# Edits to a minibinder against MraZ

The target was the transcriptional regulator MraZ.

Target sequence: MPRVAGLALHDSPAYQRYLEGEPGNPGIVKRWSVLRPFERDEQGRIILPLGERFCRMPHRGGDGIRLCSKDGLFSGYANLKVHIRLTHKEVVAPTHKGGSTQAEIDDASNYYTLLVARLTGADDGEGEIITPRKATGENEVV

Starting binder sequence: SNEVEIDLAGLSEEDKRIVFNMMKGILGSREDFEEFVRTESIRLSRELIAKVFEDVILGENPAPEEDKKAFKLILEAAAKAIAAQDQ

Computed backbone of the complex, before any changes:
């Protein structure tokens, strides 16, 4: 049976830590203030990491570093997609049809492991953390 | 026209609460949310309506159950509005 996207990812301790948000906010969950904006594909479409629940769209009119003022945990991945489409009027890069493959889930789990290590100071922040991308020919063309 | 006015005024008060709670999280500003609550309506393109249906109903990353109900209520109202517009 194919896995529903987010179920195996839900088992990742790093992913769960990421969803707990930035420490120091008792009783509420807030996005980490130091997160970078979402990357864009070659067509300018938003690359949304699998399982993402925080908006990292740039704040309009800012210096490009400040993020969307909607810094709470979105109720679900679909909710976040709709927010990006409605509020930021951006196109989200398409994914393949069907459920996520195990390789895509593993890539997402590793992404959140690296990201949380960076956010919590377990990693000095020197390396680039590659946003997982859809399994298409786009990466092969480059 | 590619735009559809989705009227939610006919929903029960419980269904409105469910929709308003979900949309409070999605809309980008308090002002946009307050206008939505005041008018009990939202204007969306047909393309966006189709993408919401694809993401929420057909997608493999469903919303939480209460929010899924809210999306279904919006999509049902959208279908009615589209049918009326196309008449």
């Amino acid at each position: 049976m194919p896995r529903v996207a987010g179920l195996a990812l839900h088992d990742s301790p790093a992913y769960q830590r990421y969803l707990e948000g930035e420490p120091g906010n008792p009783g509420i969950v807030k996005r980490w203030s130091v997160l970078r904006p979402f990357e864009r594909d070659e067509q300018g479409r938003i690359i949304l990491p699998l399982g993402e629940r925080f908006c990292r769209m740039p704040h309009r009119g800012g210096d490009g570093i400040r993020l969307c003022s909607k810094d709470g945990l979105f109720s679900g991945y679909a909710n976040l997609k709709v927010h990006i489409r409605l509020t930021h009027k951006e196109v989200v890069a398409p994914t393949h049809k069907g459920g996520s493959t195990q390789a895509e889930i593993d890539d997402a789990s590793n992404y959140y492991t690296l990201l949380v290590a960076r956010l919590t100071g377990a990693d000095d922040g020197e390396g680039e953390i590659i946003t997982p991308r859809k399994a298409t020919g786009e990466n092969e063309v480059v | 026209s590619n735009e559809v006015e989705i009227d939610l005024a006919g929903l029960s008060e419980e269904d409105k609460r469910i929709v308003f709670n979900m949309m409070k999280g999605i809309l980008g500003s308090r002002e946009d949310f307050e206008e939505f609550v005041r008018t009990e309506s939202i204007r969306l393109s047909r393309e966006l309506i189709a993408k919401v249906f694809e993401d929420v109903i057909l997608g493999e990353n469903p919303a939480p159950e209460e929010d899924k109900k809210a999306f279904k209520l919006i999509l049902e109202a959208a279908a009615k509005a589209i049918a009326a517009q196309d008449q």

None of these binders was made or assayed, so every structure and outcome described here is a prediction.

## Trial 1: D55T

D55T, in the binder's third helix, ranked far lower than the starting design. The aspartate had formed salt bridges with target K81 and R85, and with threonine the binder could no longer be placed reliably. Threonine is uncharged and less comfortable in a helix, and the loss of charge pairing was probably the main cost.

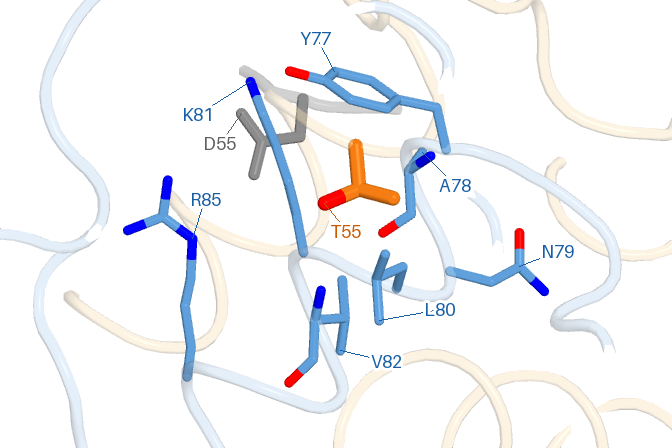
D55T laid onto the earlier design's pose, with the old side chain gray, the new one orange and target residues, including K81 and R85, blue. Dashes in these pictures mark polar contacts in a single prediction; the text counts only contacts that most of the models share.

## Trial 2: A63G

The predicted effect of A63G, in the loop before the binder's fourth helix, was strongly negative. Alanine had only grazed target A78 and N79, yet the variant had no dependable binding mode. Such light contacts hardly explain the result, though glycine may have loosened the loop.

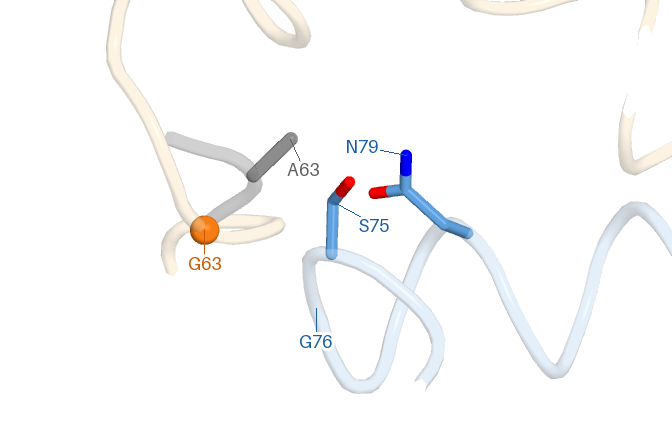
A63G laid onto the earlier design's pose, with target S75, G76 and N79.

## Trial 3: I26Q

With I26Q in its first helix, the binder ranked far below the start. Isoleucine had rested against target N79, V82 and H83 while its backbone hydrogen-bonded to H83. Glutamine left the docking uncertain, suggesting that a flexible polar side chain could not replace compact hydrophobic packing on this target helix.

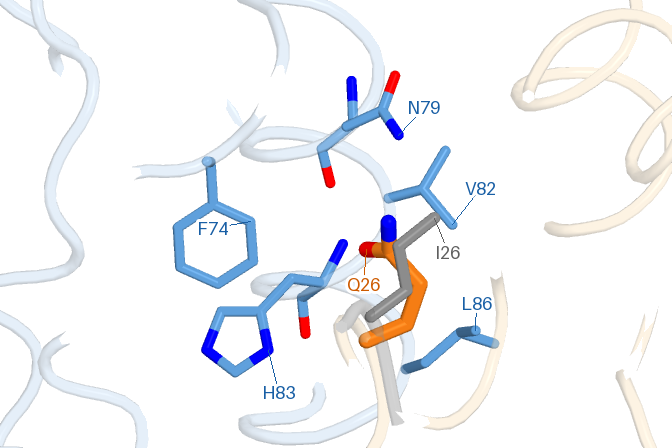
I26Q with target F74, N79, V82, H83 and L86.

## Trial 4: D67T

D67T, in the binder's fourth helix, had a large negative predicted effect, so the start remained the working design. The aspartate had hydrogen-bonded to target N79, whereas the variant gave no trustworthy complex. Threonine can also hydrogen-bond, but its hydroxyl probably lacked the reach or geometry of the carboxylate.

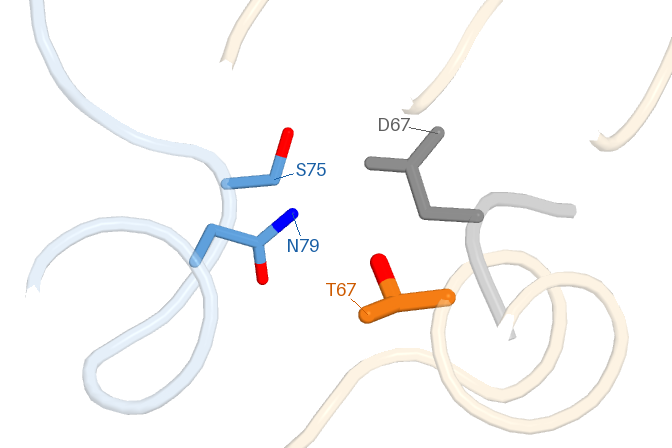
D67T beside target S75 and N79.

## Trial 5: K51E

K51E, in the binder's third helix, ranked far higher and became the working design. Lysine had lain against target R85, bringing like charges together. Glutamate instead formed salt bridges with target K81 and R85, and binder L44 gained packing against target L86. Turning repulsion into attraction at this basic patch is the likely explanation.

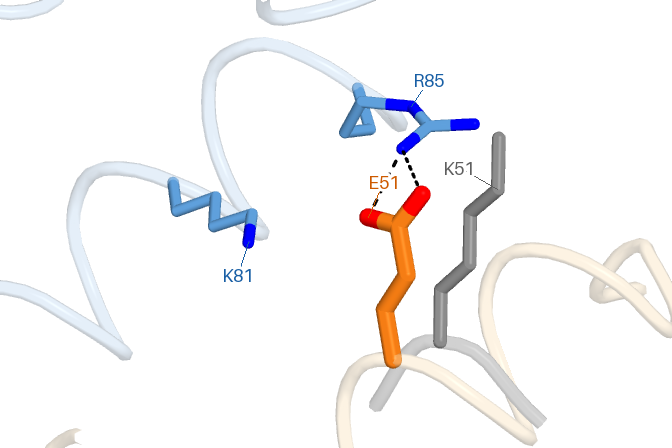
K51E with target K81 and R85.

## Trial 6: G25L

Placing G25L in the binder's first helix lowered the ranking. Like glycine, leucine only skimmed target K70 and F74, so its bulk added little. Nearby backbone hydrogen bonds shifted: binder L27 lost its bond to target K70, while binder I26 gained one to target T87. The larger residue may have nudged this segment into a poorer fit.

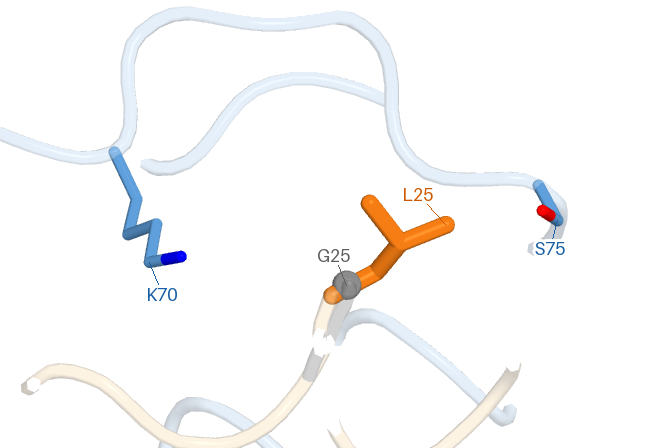
G25L near target K70 and S75.

## Trial 7: E51P

For E51P, in the binder's third helix, the predicted effect was strongly negative. The salt bridges to target K81 and R85 disappeared, and proline made no lasting contact in their place. Because proline lacks the backbone NH that a helix uses for hydrogen bonding, it may also have distorted the helix carrying binder D55.

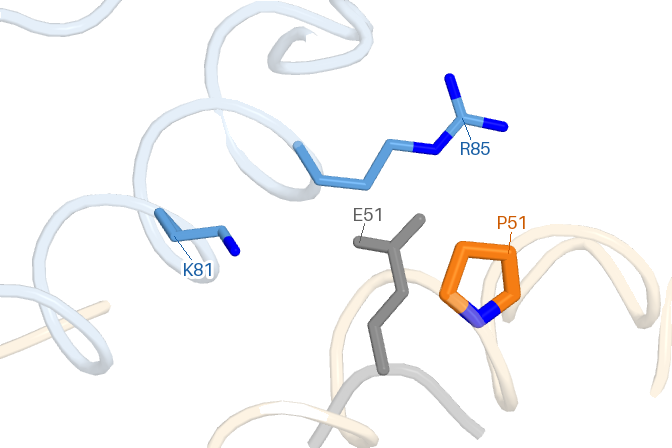
E51P beside target K81 and R85.

## Trial 8: F71I

F71I, in the binder's fourth helix, ranked far lower than the working design. The phenyl ring had pressed against target N79 and V82, whereas isoleucine just brushed N79. Hydrophobicity alone seemed insufficient, presumably because the shorter, branched side chain could not span the gap to the target helix.

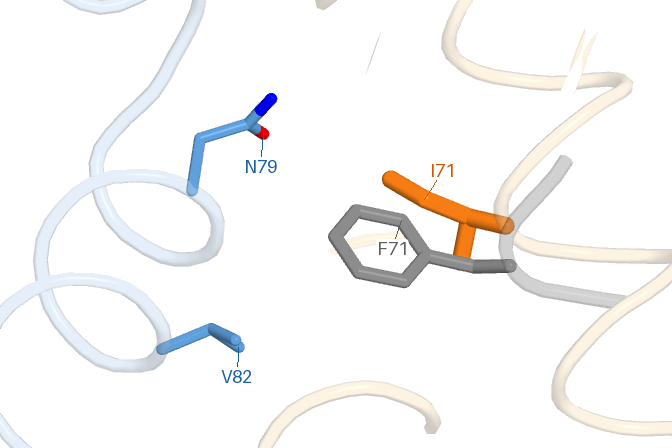
F71I with target N79 and V82.

## Trial 9: K24Y

K24Y, in the binder's first helix, left the ranking about the same and was not kept. Both residues hydrogen-bonded to target K70 through their backbone, an interaction that need not depend on the side chain. Binder E51 picked up packing against target K81 without evident benefit.

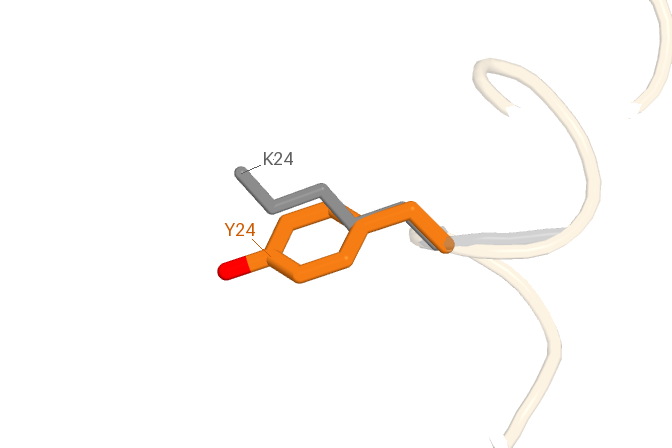
K24Y, with no target residue close enough to be drawn.

## Trial 10: F71W

The predicted effect of F71W, in the binder's fourth helix, was positive, and it joined K51E in the working design. Phenylalanine had leaned on target N79 and V82; tryptophan kept the V82 contact and hydrogen-bonded to N79, as its indole NH allows.

Elsewhere, binder L27 settled against target L86, binder L48 reached target K81, and binder E51 hydrogen-bonded to the backbone of target T95. The gain could therefore reflect both the larger ring's local fit and a small reseating of the binder.

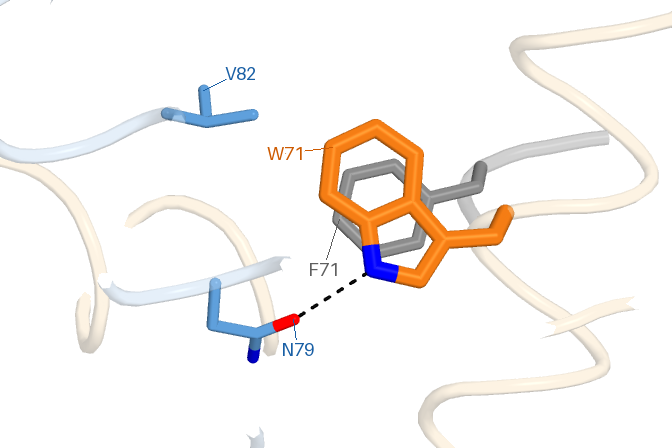
F71W beside target N79 and V82.

## Trial 11: N61Q

The binder loop edit N61Q was roughly neutral and was not carried forward. Either amide lay against target Y77, so the extra methylene seemed to be tolerated. Binder M22 gained contact with target N79 while binder L27 lost target L86, among other shifts with no net effect.

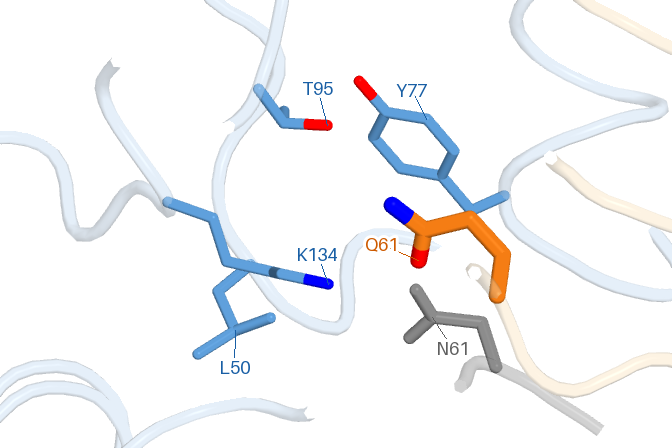
N61Q with target L50, Y77, T95 and K134.

## Trial 12: E60G

E60G, in the same binder loop, ranked about level with the working design, which stayed as it was. Glutamate had lain along target G98 and G99 and hydrogen-bonded to the G99 backbone. Glycine instead used its own backbone to bond to target K134, suggesting that this side chain was dispensable.

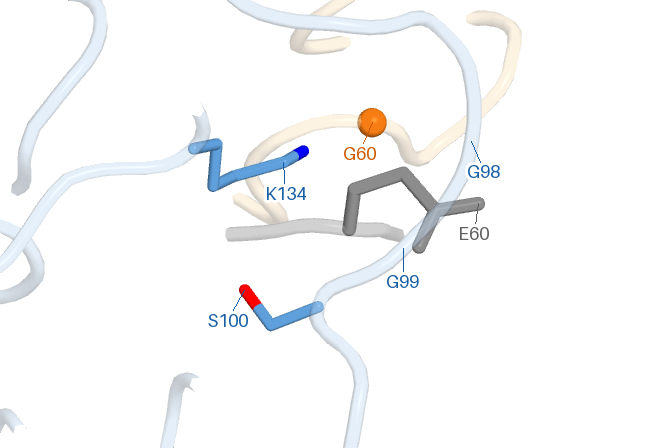
E60G with target G98, G99, S100 and K134.

## Trial 13: E51D

Shortening a side chain in the binder's third helix with E51D made no appreciable predicted difference, and glutamate was retained. In the working design, E51 paired with target K81 and hydrogen-bonded to target T95. Aspartate kept only the K81 salt bridge, which implies that reaching T95 added little.

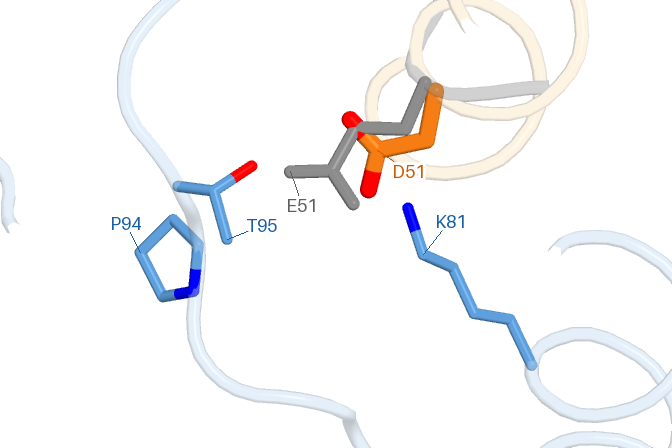
E51D near target K81, P94 and T95.

## Trial 14: L44Y

L44Y, on the binder's second strand, ranked lower. Tyrosine contacted target L86 just as leucine had, but binder L27 lost its contact with L86 and binder L48 drew away from target K81. Gains elsewhere, including a salt bridge from binder E51 to target R85, did not compensate. The bulkier ring may have disturbed the surrounding packing.

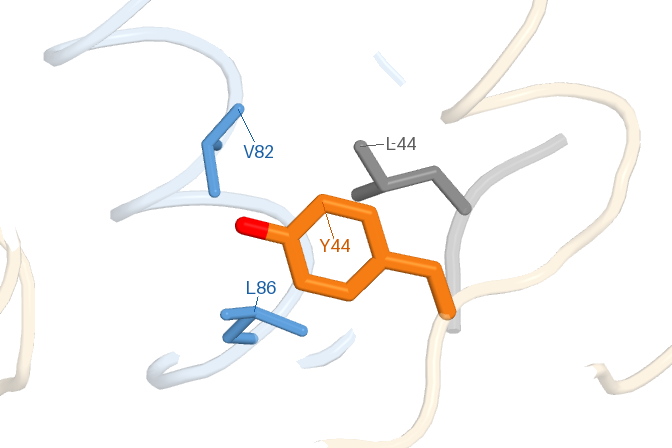
L44Y with target V82 and L86.

## Trial 15: E51S

The ranking was essentially unchanged by E51S in the binder's third helix, and the edit was not adopted. Serine hydrogen-bonded to target K81 in place of glutamate's salt bridge and bonds to target T95. A negative charge thus appeared unnecessary in this background, although a new salt bridge between binder E60 and target K134 may have compensated. Much of the benefit of K51E may have come simply from removing lysine.

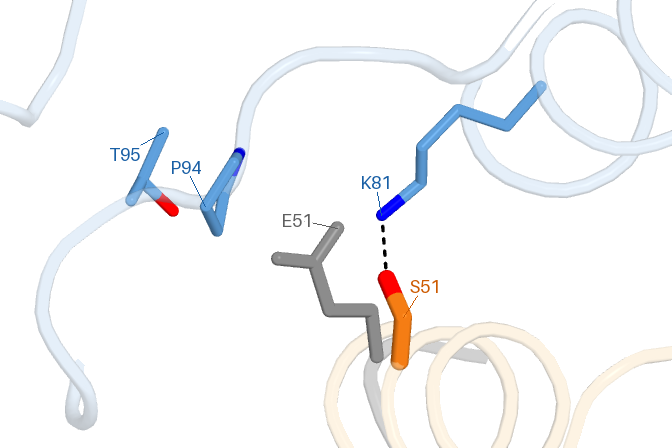
E51S beside target K81, P94 and T95.

## Trial 16: W71Y

W71Y, in the binder's fourth helix, had a strongly negative predicted effect. Tyrosine preserved both the hydrogen bond to target N79 and the packing against target V82, so the local contacts do not explain the drop. Farther away, binder L48 traded target K81 and V82 for L86, which binder L27 no longer touched. The shape of the indole may have mattered more than its hydrogen bond.

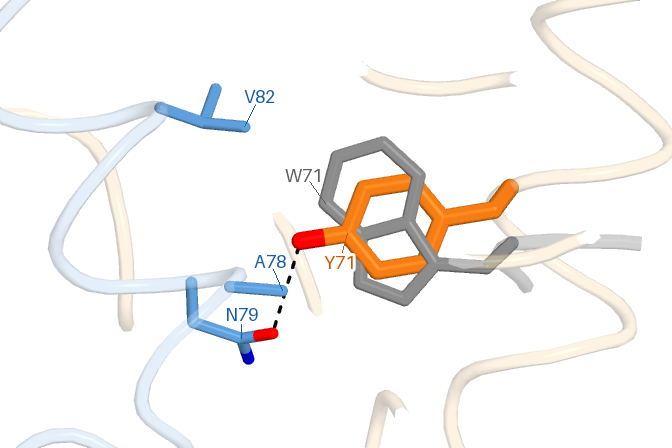
W71Y with target A78, N79 and V82.

## Trial 17: V56Y

With V56Y in its third helix, the binder ranked lower than the working design. Valine had scarcely reached target A78, while tyrosine sat against it and hydrogen-bonded to target N79. However, binder E51 lost a hydrogen bond to target T95, and binder E60 lost interactions with target G98 and G99. Accommodating the ring probably compromised the fit against that target loop.

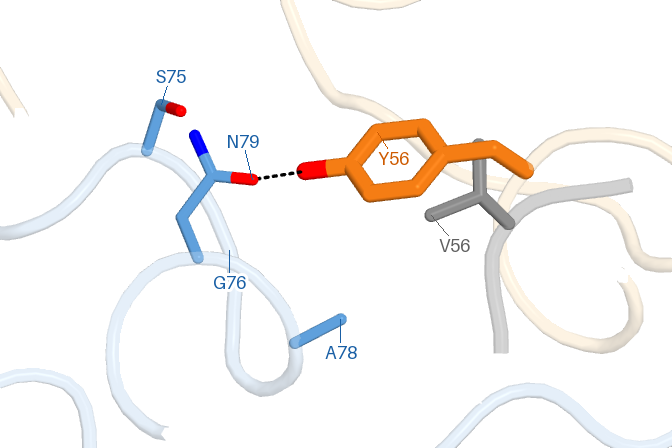
V56Y with target S75, G76, A78 and N79.

## Trial 18: L48H

The predicted effect was negative for L48H, also in the binder's third helix. Leucine had spread across target K81, V82 and R85, whereas histidine engaged only R85, by packing and a hydrogen bond. Binder E51 also lost its bonds to target T95, and binder V52 its contact with target A78. A polar ring seemed a poor substitute for leucine's broader nonpolar coverage.

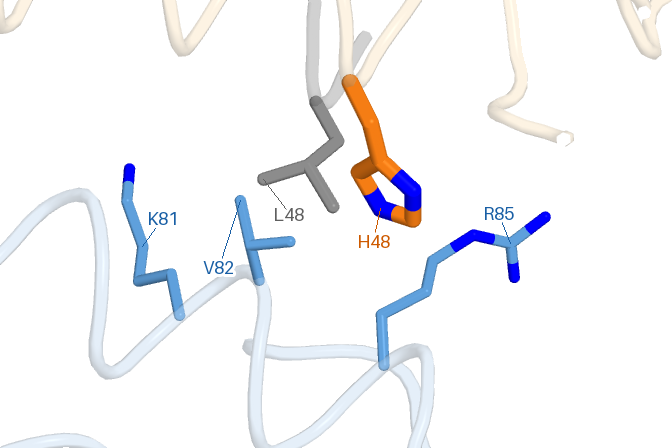
L48H beside target K81, V82 and R85.

## Trial 19: L8F

L8F, in a loop near the binder's N-terminus, ranked about the same and was not kept. Neither side chain made persistent contact with the target, consistent with a position outside the interface. Binder W71 gained packing against target A78 and N79, to no apparent advantage.

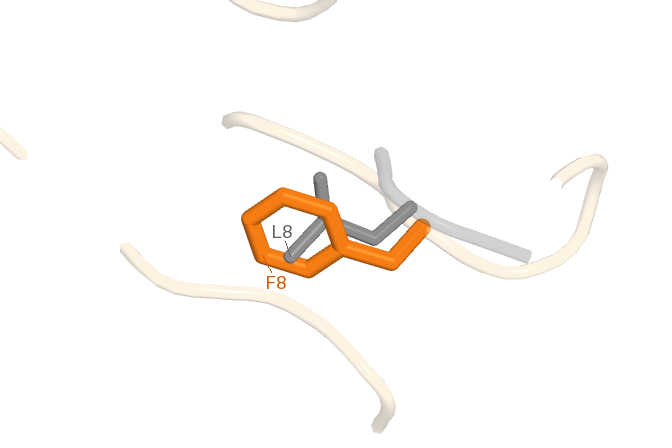
L8F, with no target residue near enough to be shown.

## The final design

The best design carried K51E and F71W. It ranked far higher than the start, and its interface was predicted with confidence.

Final binder sequence: SNEVEIDLAGLSEEDKRIVFNMMKGILGSREDFEEFVRTESIRLSRELIAEVFEDVILGENPAPEEDKKAWKLILEAAAKAIAAQDQ

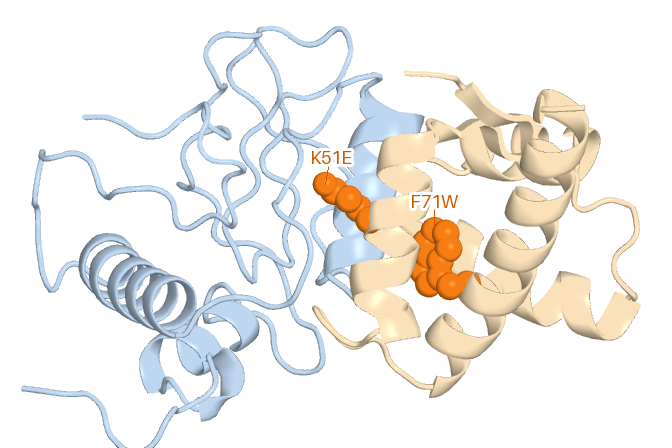
The whole final complex, with the target pale blue, the binder pale orange and the side chains changed by K51E and F71W as orange spheres.

## What the predictions favored against MraZ

The modelled interface centred on the target helix from Y77 to T87. Opposite its basic K81 and R85, the predictions favored aspartate at binder position 55 and an acidic or small polar residue at 51, where glutamate, aspartate and serine ranked alike. Lysine and proline were the residues to avoid at 51.

Around target N79 and V82, they favored hydrophobic isoleucine at binder position 26, hydrogen-bonding aspartate at 67 and a large aromatic at 71, with tryptophan ranking highest and tyrosine no substitute for it. Farther along the target helix, leucine was preferred to tyrosine at binder position 44 and to histidine at 48.

Binder positions 8, 24, 60 and 61 tolerated the edits tried. The predictions argued against threonine at 55 or 67, glutamine at 26, isoleucine at 71, glycine at 63 and added bulk at 25 or 56, even where the larger side chain made new contacts of its own.